# Reading a minibinder interface on a bacterial DUF1203 protein

An arginine projects from a short helix of the target, a bacterial DUF1203 domain-containing protein, and the starting 70-residue minibinder surrounds it with acidic side chains and a phenylalanine ring.

Target sequence: MRIHAISSRTLTGVRTSGRDVSGHPVEPVVAGGGEPLRCCLRDAQEGEDLILFGYEPALPASPYREIGAVFAHATSCPTAPAAGYPADWRGRRQVLRAYDERGWIHPATREHDGTDPEAVIASLLADPSVVQVHSRNVAYGCYMFAITR

Starting binder: SERERERERADEAFDRAVERIRERNPGLPVEALLEEDPRTGLPLSSDYLFSPEGPEAAALVEEEARRELS

Predicted structure:
Amino acid sequence: MRIHAISSRTLTGVRTSGRDVSGHPVEPVVAGGGEPLRCCLRDAQEGEDLILFGYEPALPASPYREIGAVFAHATSCPTAPAAGYPADWRGRRQVLRAYDERGWIHPATREHDGTDPEAVIASLLADPSVVQVHSRNVAYGCYMFAITR
Amino acid sequence: SERERERERADEAFDRAVERIRERNPGLPVEALLEEDPRTGLPLSSDYLFSPEGPEAAALVEEEARRELS
């Protein structure tokens, strides 16, 4: 499986323009610590300079597209994300929202409880009609990252 | 719309920045930042961005794109 942070194209665009996909000004934030960074797939350390902005995950055009708030570093990340499932987010309950090639939500969509998330993800991706999966927080529903084969 | 044109300008600046950084750094495979899966629109370059070279390449491209837009 492949884990996707937010693309450099998207991050460069919001960082240079100062506006998100909805045209809203990005909000500068000094990290309190623990903010989930979608640029590098780890929690922020206290004192890091962040932006909060509306992000639309890449999907084919459909009524199922969404925009939601994400944190990222205010400038390019100082270190590469680690390979594999994000270590800082392991053990957390997540919704795995599966999508088909039209960008529609697929009925394989389900939660995992934080135990062995790779096994649950692999079961979703074993269905060839599932082409993309989004991991989302349960209570607030925030987008965390995308997954493909 | 004005938002669409602004996004298009940003995309063009990104593409030009990748090209310039490639020219200046021929050993740095920055073209990976341009590759996308046509079915999902997701970057095919995820492994490159997870490498030690990925963050440095992204930083160079961002700085160059900022100059293109100024």
């Amino acid at each position: 499986m492949r884990i996707h942070a937010i693309s450099s194209r998207t991050l460069t665009g919001v960082r240079t323009s100062g506006r998100d996909v909805s045209g809203h000004p990005v909000e500068p934030v000094v990290a309190g610590g623990g903010e989930p960074l979608r640029c590098c797939l780890r929690d922020a350390q206290e004192g890091e300079d962040l932006i909060l902005f509306g992000y639309e995950p890449a999907l084919p055009a459909s009524p199922y597209r969404e925009i939601g708030a994400v944190f990222a570093h205010a400038t390019s990340c100082p270190t590469a994300p680690a390979a594999g499932y994000p270590a800082d987010w392991r053990g957390r309950r997540q919704v795995l929202r599966a999508y088909d090639e039209r960008g529609w939500i697929h009925p394989a969509t389900r939660e995992h409880d934080g135990t062995d998330p790779e096994a649950v993800i692999a079961s979703l991706l074993a269905d060839p009609s599932v082409v993309q999966v989004h991991s989302r927080n349960v209570a607030y529903g925030c987008y965390m990252f995308a997954i493909t084969r | 719309s004005e938002r669409e044109r602004e996004r298009e300008r940003a995309d063009e600046a990104f593409d030009r920045a990748v090209e310039r950084i490639r020219e200046r750094n021929p050993g740095l495979p920055v073209e990976a930042l341009l590759e996308e899966d046509p079915r999902t629109g997701l970057p095919l370059s995820s492994d490159y961005l997870f490498s030690p070279e990925g963050p440095e390449a992204a930083a160079l491209v961002e700085e160059e794109a900022r100059r293109e837009l100024s």

That arginine is target Arg9, and its binder partners are Asp11, Asp15, Glu36 and Phe14. Elsewhere, a binder loop lies against the target's strands, while binder helices 3 and 4 meet the target loop around Pro81. All structures and effects described here are computed predictions that no experiment has verified.

Each step makes substitutions in the incumbent, meaning the best binder so far.

## Charges along the target helix

Step 1 is Glu62Thr in binder helix 4. The glutamate rests against target Thr12, forms a salt bridge with Arg15 and hydrogen-bonds to Ser76. The mutant's predicted binding is greatly diminished. No reliable bound arrangement emerges, but threonine is short and uncharged, so it plausibly cannot replace those polar links.

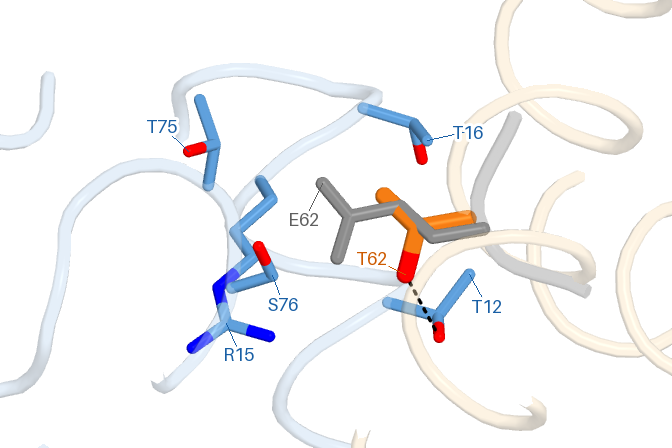
Glu62Thr, with the old side chain gray, the new one orange, and target Thr12, Arg15, Thr16, Thr75 and Ser76 blue. Here and below, any dashes link polar atoms that lie close in one sampled model; only those that persist from model to model count as bonds in the text.

Step 2, Asp11Ile in helix 1, replaces a residue that holds target Arg9 through a salt bridge and a backbone hydrogen bond. Binding after this substitution is tentatively predicted to be much reduced. Isoleucine only grazes the arginine, and added packing between binder Ser46 and target His4 apparently cannot repay the lost charge pairing.

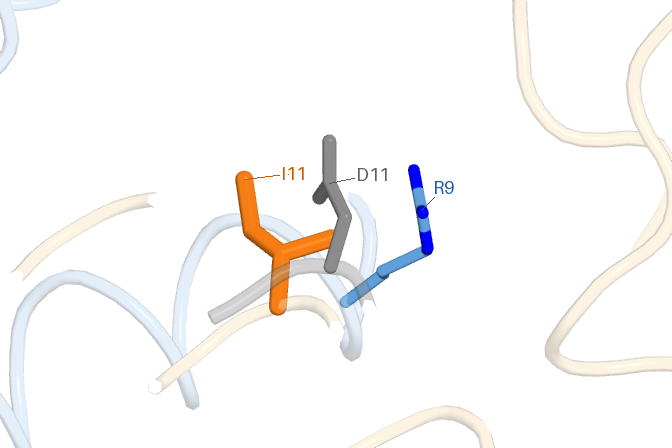
Asp11Ile beside target Arg9.

## The target loop around Pro81 and the neighbouring strand

Step 3 is Phe50Arg + Pro55Val. Phe50, in helix 3, lies against target Ile3 and Pro81, and Pro55, in helix 4, against target Thr79 and Ala80. With both substitutions, modelled binding would probably be improved, and this design becomes the incumbent.

Arg50 packs against target Pro81 and Ala83 and hydrogen-bonds to the backbone of Ala82 and Gly84, while Val55 keeps the proline's partners. Arginine can donate hydrogen bonds to exposed loop carbonyls, which phenylalanine cannot. That is an attractive explanation, although neither substitution is tested alone.

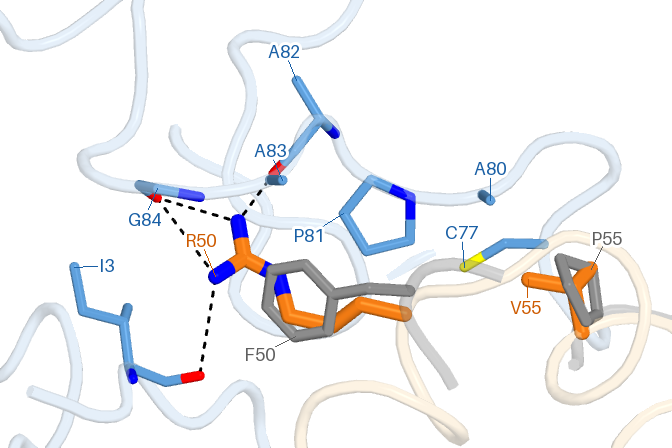
Phe50Arg + Pro55Val with target Ile3, Cys77 and Ala80 through Gly84.

Step 4 combines Val30Ala + Ser46Ala + Ala58Ser. Val30 in helix 2 has no lasting target contact, Ser46 in helix 3 leans on target His4, and Ala58 in helix 4 brushes target Ser8 and Ser76. This binder is expected to bind more avidly than the incumbent, and all three substitutions carry forward.

Ser58 now hydrogen-bonds to target Ser8, Ala46 stays against His4, and Ala30 remains out of contact. Binder Arg50 also gains target Leu41, while binder Arg3 loses its packing against Gly23. The new hydroxyl may turn a near miss into a useful bond, but the credit belongs to the group.

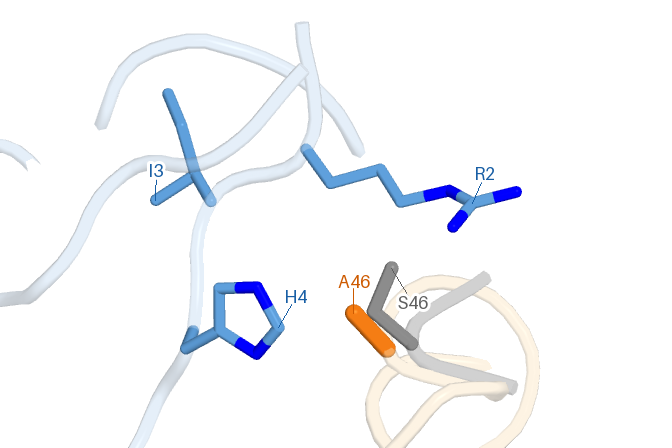
Ser46Ala beside target Arg2, Ile3 and His4.

Step 5 is Arg50Phe + Arg66Glu. Arg50 contacts target Leu41 and Ala83 and bonds to the loop backbone, while Arg66 in helix 4 rests on target Thr16. The pair is predicted to weaken binding greatly.

Phe50 packs against target Ala5, Leu41 and Pro81 without the backbone bonds, and Glu66 still touches Thr16. Helix 4 contacts also shift: binder Glu62 leaves target Thr12 and takes over the bond to Ser8 from binder Ser58. Losing the grip on the loop may matter, but so may the charge reversal at position 66.

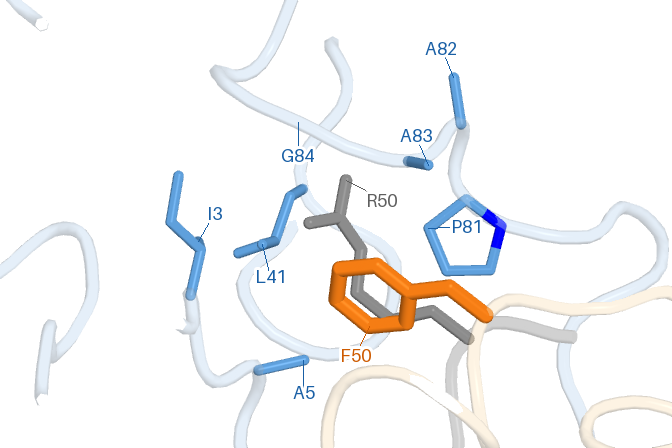
Arg50Phe with target Ile3, Ala5, Leu41 and Pro81 through Gly84.

Step 6, Leu44Phe + Arg50Val, changes a loop leucine that skims target Arg2, along with the arginine bonded to target Ala82 and Gly84. The mutant's computed binding is sharply diminished, and it has no dependable placement on the target. A valine side chain cannot donate those hydrogen bonds, though the bulkier ring at position 44 could also contribute.

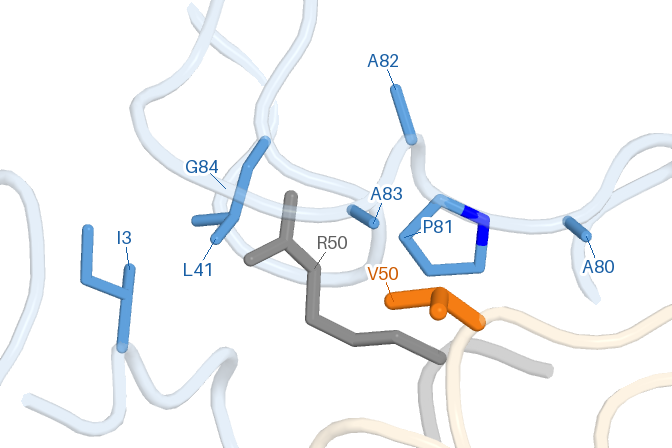
Arg50Val with target Ile3, Leu41 and Ala80 through Gly84.

## The rim of the interface

Step 7 is Arg3Asn + Leu33Pro. Arg3 in helix 1 lightly touches target Val21, Ser22 and Gly23, and Leu33 in helix 2 just reaches target Ser8. The tentative prediction is much reduced binding.

Asn3 remains a glancing contact, Pro33 makes no steady one, and the small shifts elsewhere hardly explain the drop. Proline lacks the backbone NH that a helix uses for hydrogen bonding, so damage to the binder's fold is a reasonable guess.

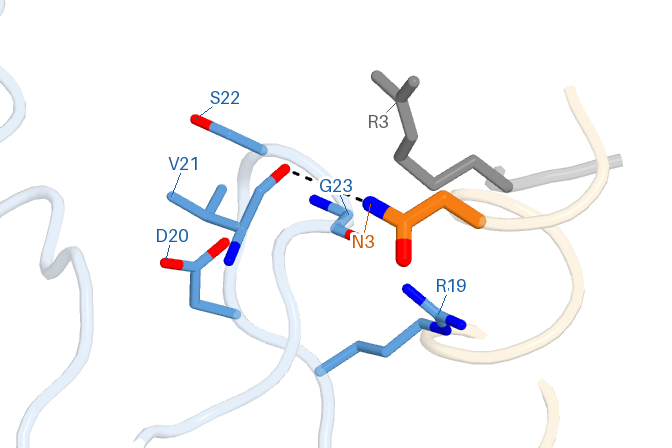
Arg3Asn near target Arg19 through Gly23.

Step 8, Pro52Met + Arg66Asn, alters both ends of helix 4, where Pro52 meets target Ala80 and Arg66 meets target Thr16. If these substitutions were made, predicted binding would be severely compromised. No trustworthy complex results. Proline may help start this helix, and asparagine favors helices less than arginine does, so either change could be responsible.

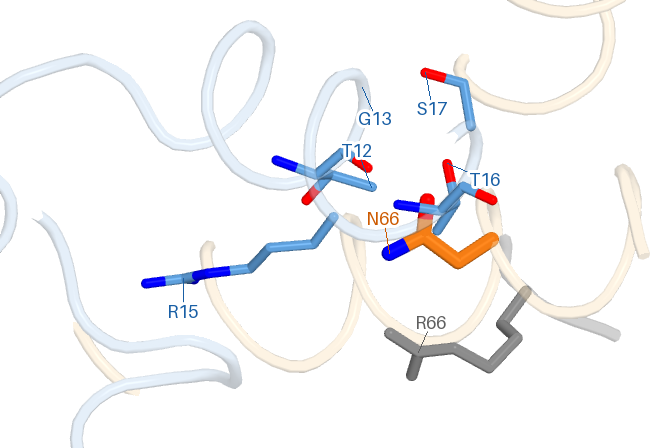
Arg66Asn, laid onto the earlier design's pose, with target Thr12, Gly13, Arg15, Thr16 and Ser17.

## The helix face from Ser8 to Arg15

Step 9 is Asp11Pro + Phe14Pro + Glu62Asp. Asp11 pairs with target Arg9, Phe14 covers target Ser8, Arg9 and Thr12, and Glu62 engages target Thr12, Arg15 and Ser76. This binder is expected to bind far less avidly than the incumbent. Its position on the target is unresolved. Two prolines probably disrupt helix 1, so the result says little about whether the shorter aspartate could serve at position 62.

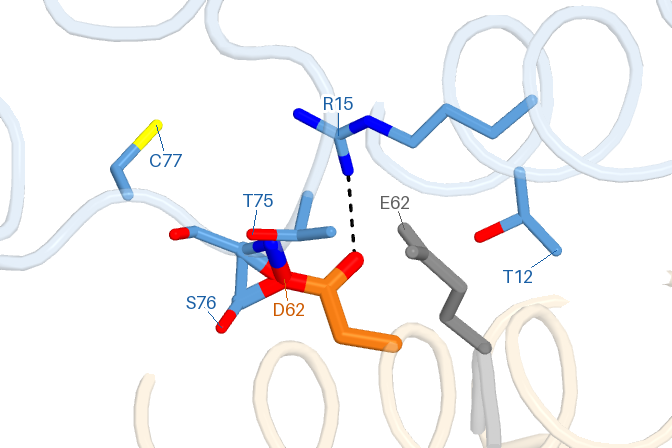
Glu62Asp with target Thr12, Arg15, Thr75, Ser76 and Cys77.

Step 10 brings Leu33Phe + Val55Ile + Glu62Leu. Leu33 grazes target Ser8, Val55 sits on target Thr79 and Ala80, and Glu62 links target Arg15 to Ser76. The combination is computed to weaken binding substantially.

Phe33 has no stable contact, and Ile55 keeps only Ala80. Leu62 packs against target Thr12, Arg15 and Thr75 but offers no salt bridge or hydrogen bond. Together with step 1, this suggests that the site wants a carboxylate, although the accompanying substitutions blur the test.

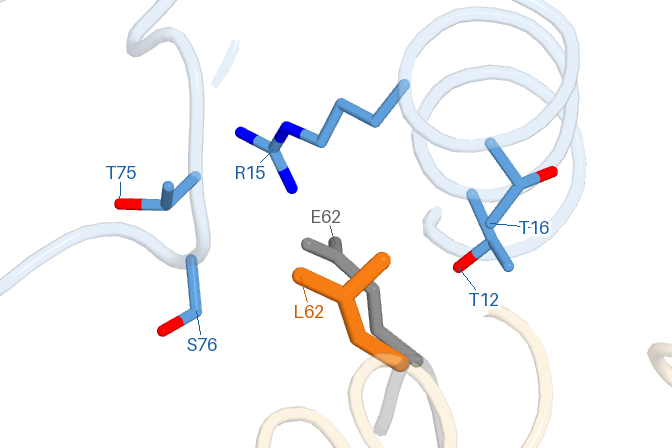
Glu62Leu with target Thr12, Arg15, Thr16, Thr75 and Ser76.

## The target strands and the binder loop

Step 11 is Ala46Asp + Arg66Leu, at residues resting on target His4 and Thr16, respectively. Modelled binding of the mutant is greatly diminished.

Leu66 retains its contact, but Asp46 leaves His4 and only brushes target Ile3. Binder Arg50 trades its bond to target Gly84 for bonds to the backbone of Ile3 and Pro81. A carboxylate may be costly to strip of water against this strand, though the leucine's share is unknown.

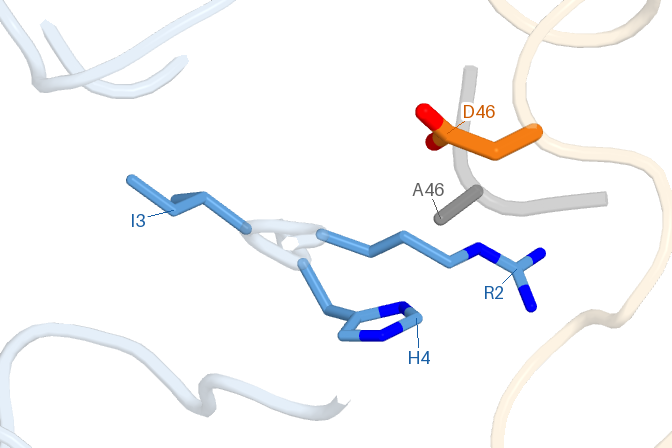
Ala46Asp beside target Arg2, Ile3 and His4.

Step 12 pairs Phe14Tyr + Leu42His. Phe14 lies across target Ser8, Arg9 and Thr12, while loop residue Leu42 nestles among target His4, Ala58, Gln132 and Ala146. Binding afterward is provisionally predicted to be far lower.

Tyr14 keeps the ring's contacts and adds a hydrogen bond to target Ser8. His42 moves to target Pro60 and Val131, bonding to Gln132 and the backbone of Asp100 and Glu101. Extra hydrogen bonds need not help: here they may fail to repay the lost leucine packing, or the tyrosine hydroxyl may carry its own cost.

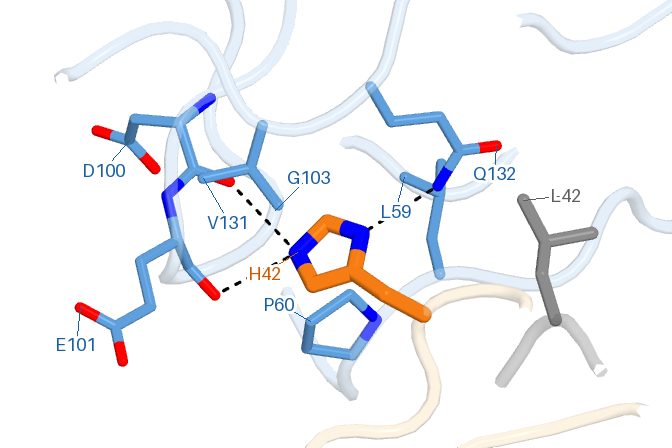
Leu42His, with the old binder laid onto the new pose, among target Leu59, Pro60, Asp100, Glu101, Gly103, Val131 and Gln132.

Step 13 is Thr40Gly, in the same binder loop. The threonine makes only faint contact with target Ala58, Leu59, Val131, Gln132 and Thr148. With glycine there, computed binding would probably be badly compromised. No convincing bound structure appears. Since so little direct contact is at stake, glycine may act by loosening the loop that presents Leu42.

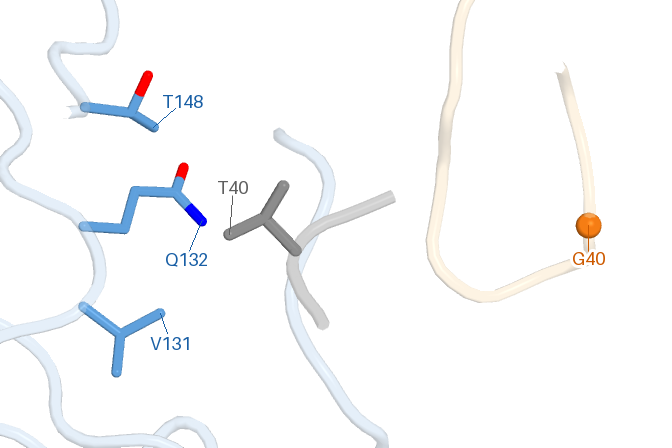
Thr40Gly, laid onto the earlier design's pose, near target Val131, Gln132 and Thr148.

## Binder helices 3 and 4

Step 14 is Ala57Leu, at a helix 4 position with no persistent target contact. This binder is expected to bind more avidly than the incumbent, and it takes over.

Leu57 also stays clear of the target. Elsewhere, binder Arg50 gains target Ile3 and binder Leu69 gains target Thr16. Binder Glu36 loses its salt bridge to target Arg9, Leu42 loses target Ala146, and Val55 loses target Thr79. These trades do not clearly explain the gain, but leucine may improve packing within the binder and so adjust how its helices sit.

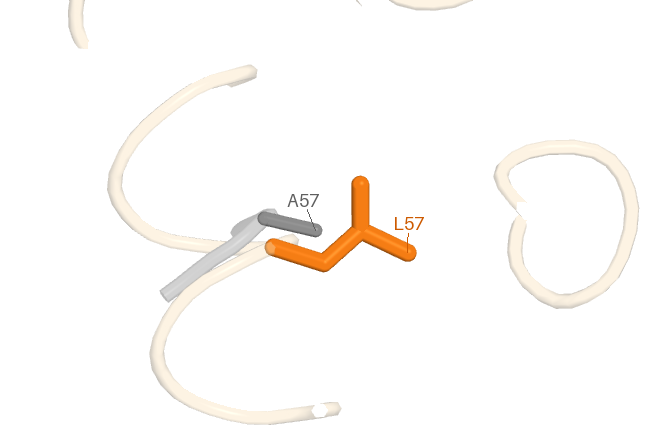
Ala57Leu, with no target residue close enough to be drawn.

Step 15 is Arg50Phe + Ala59Thr. Arg50 now lies against target Ile3 and Leu41 while bonding to Ala82 and Gly84, and Ala59 in helix 4 just reaches target Ser76. The pair is predicted to weaken binding.

Phe50 contacts target His4, Ala5 and Pro81, and Thr59 settles against Ser76. Binder Asp47 gains a salt bridge to target Arg2, while Ala46 loses its strand contacts. The penalty is milder than in step 5, with a different partner substitution and background, but the missing backbone bonds are again a plausible cause.

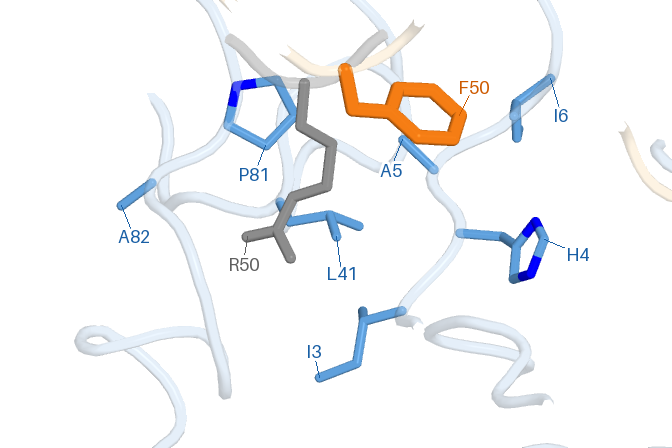
Arg50Phe with target Ile3 through Ile6, Leu41, Pro81 and Ala82.

## Nonpolar contacts on strand and helix

Step 16, Leu42Glu, changes the loop leucine lying against target His4 and Gln132. The mutant's predicted binding is strongly diminished. Glu42 keeps only His4, and binder Ala46 comes away from target Arg2 and His4. Binder Glu36 regains target Arg9 and binder Arg39 forms a backbone hydrogen bond with target Gln132, but neither rescues the design. Consistent with step 12, this position seems to prefer a nonpolar side chain.

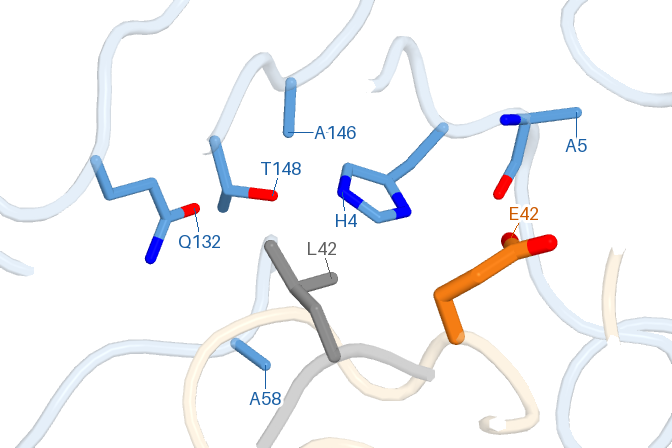
Leu42Glu with target His4, Ala5, Ala58, Gln132, Ala146 and Thr148.

Step 17 is Phe14Gly, at the helix 1 ring that spans target Ser8, Arg9 and Thr12. Binding after this substitution is tentatively predicted to be much reduced. The binder cannot be placed with confidence. Glycine removes a broad packing surface and tends to destabilize helices, and both effects probably count.

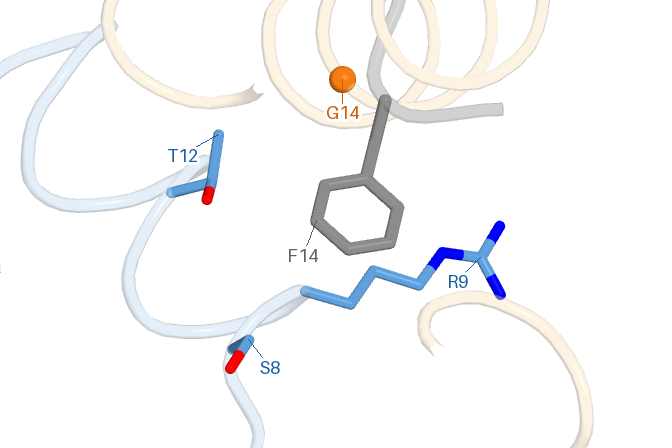
Phe14Gly beside target Ser8, Arg9 and Thr12.

## The interface as a whole

The best design is the incumbent from step 14, carrying Val30Ala + Ser46Ala + Phe50Arg + Pro55Val + Ala57Leu + Ala58Ser. Its complex is modelled with confidence, and it is predicted to bind far better than the starting binder.

Final binder: SERERERERADEAFDRAVERIRERNPGLPAEALLEEDPRTGLPLSADYLRSPEGVELSALVEEEARRELS

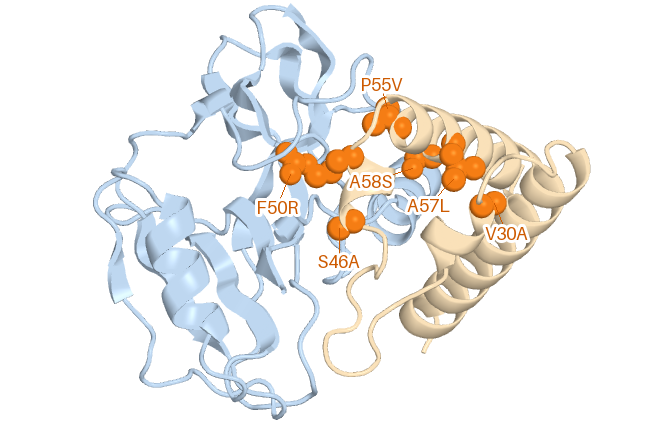
The final complex, with the target pale blue, the binder pale orange, and side chains that differ from the start as orange spheres.

Along the target helix, the predictions favor acids facing the arginines, with binder Asp11 at target Arg9 and binder Glu62 between target Arg15 and Ser76, plus the ring of binder Phe14. Against the strands they favor nonpolar Leu42, with Thr40 retained in the same binder loop. Single substitutions support each of these choices, as well as leucine at position 57, outside the interface.

The evidence is less direct for binder Arg50 reaching the target loop backbone, Val55 on target Ala80, a small neutral residue at 46 beside target His4, and Ser58 bonding to target Ser8, since each arrives with other substitutions.

The predictions disfavor neutral replacements for Asp11 or Glu62, polar residues at 42, and glycine at 14 or 40. Combined substitutions also argue, more cautiously, against a nonpolar residue at 50, an acid at 46, and new prolines within the binder's helices.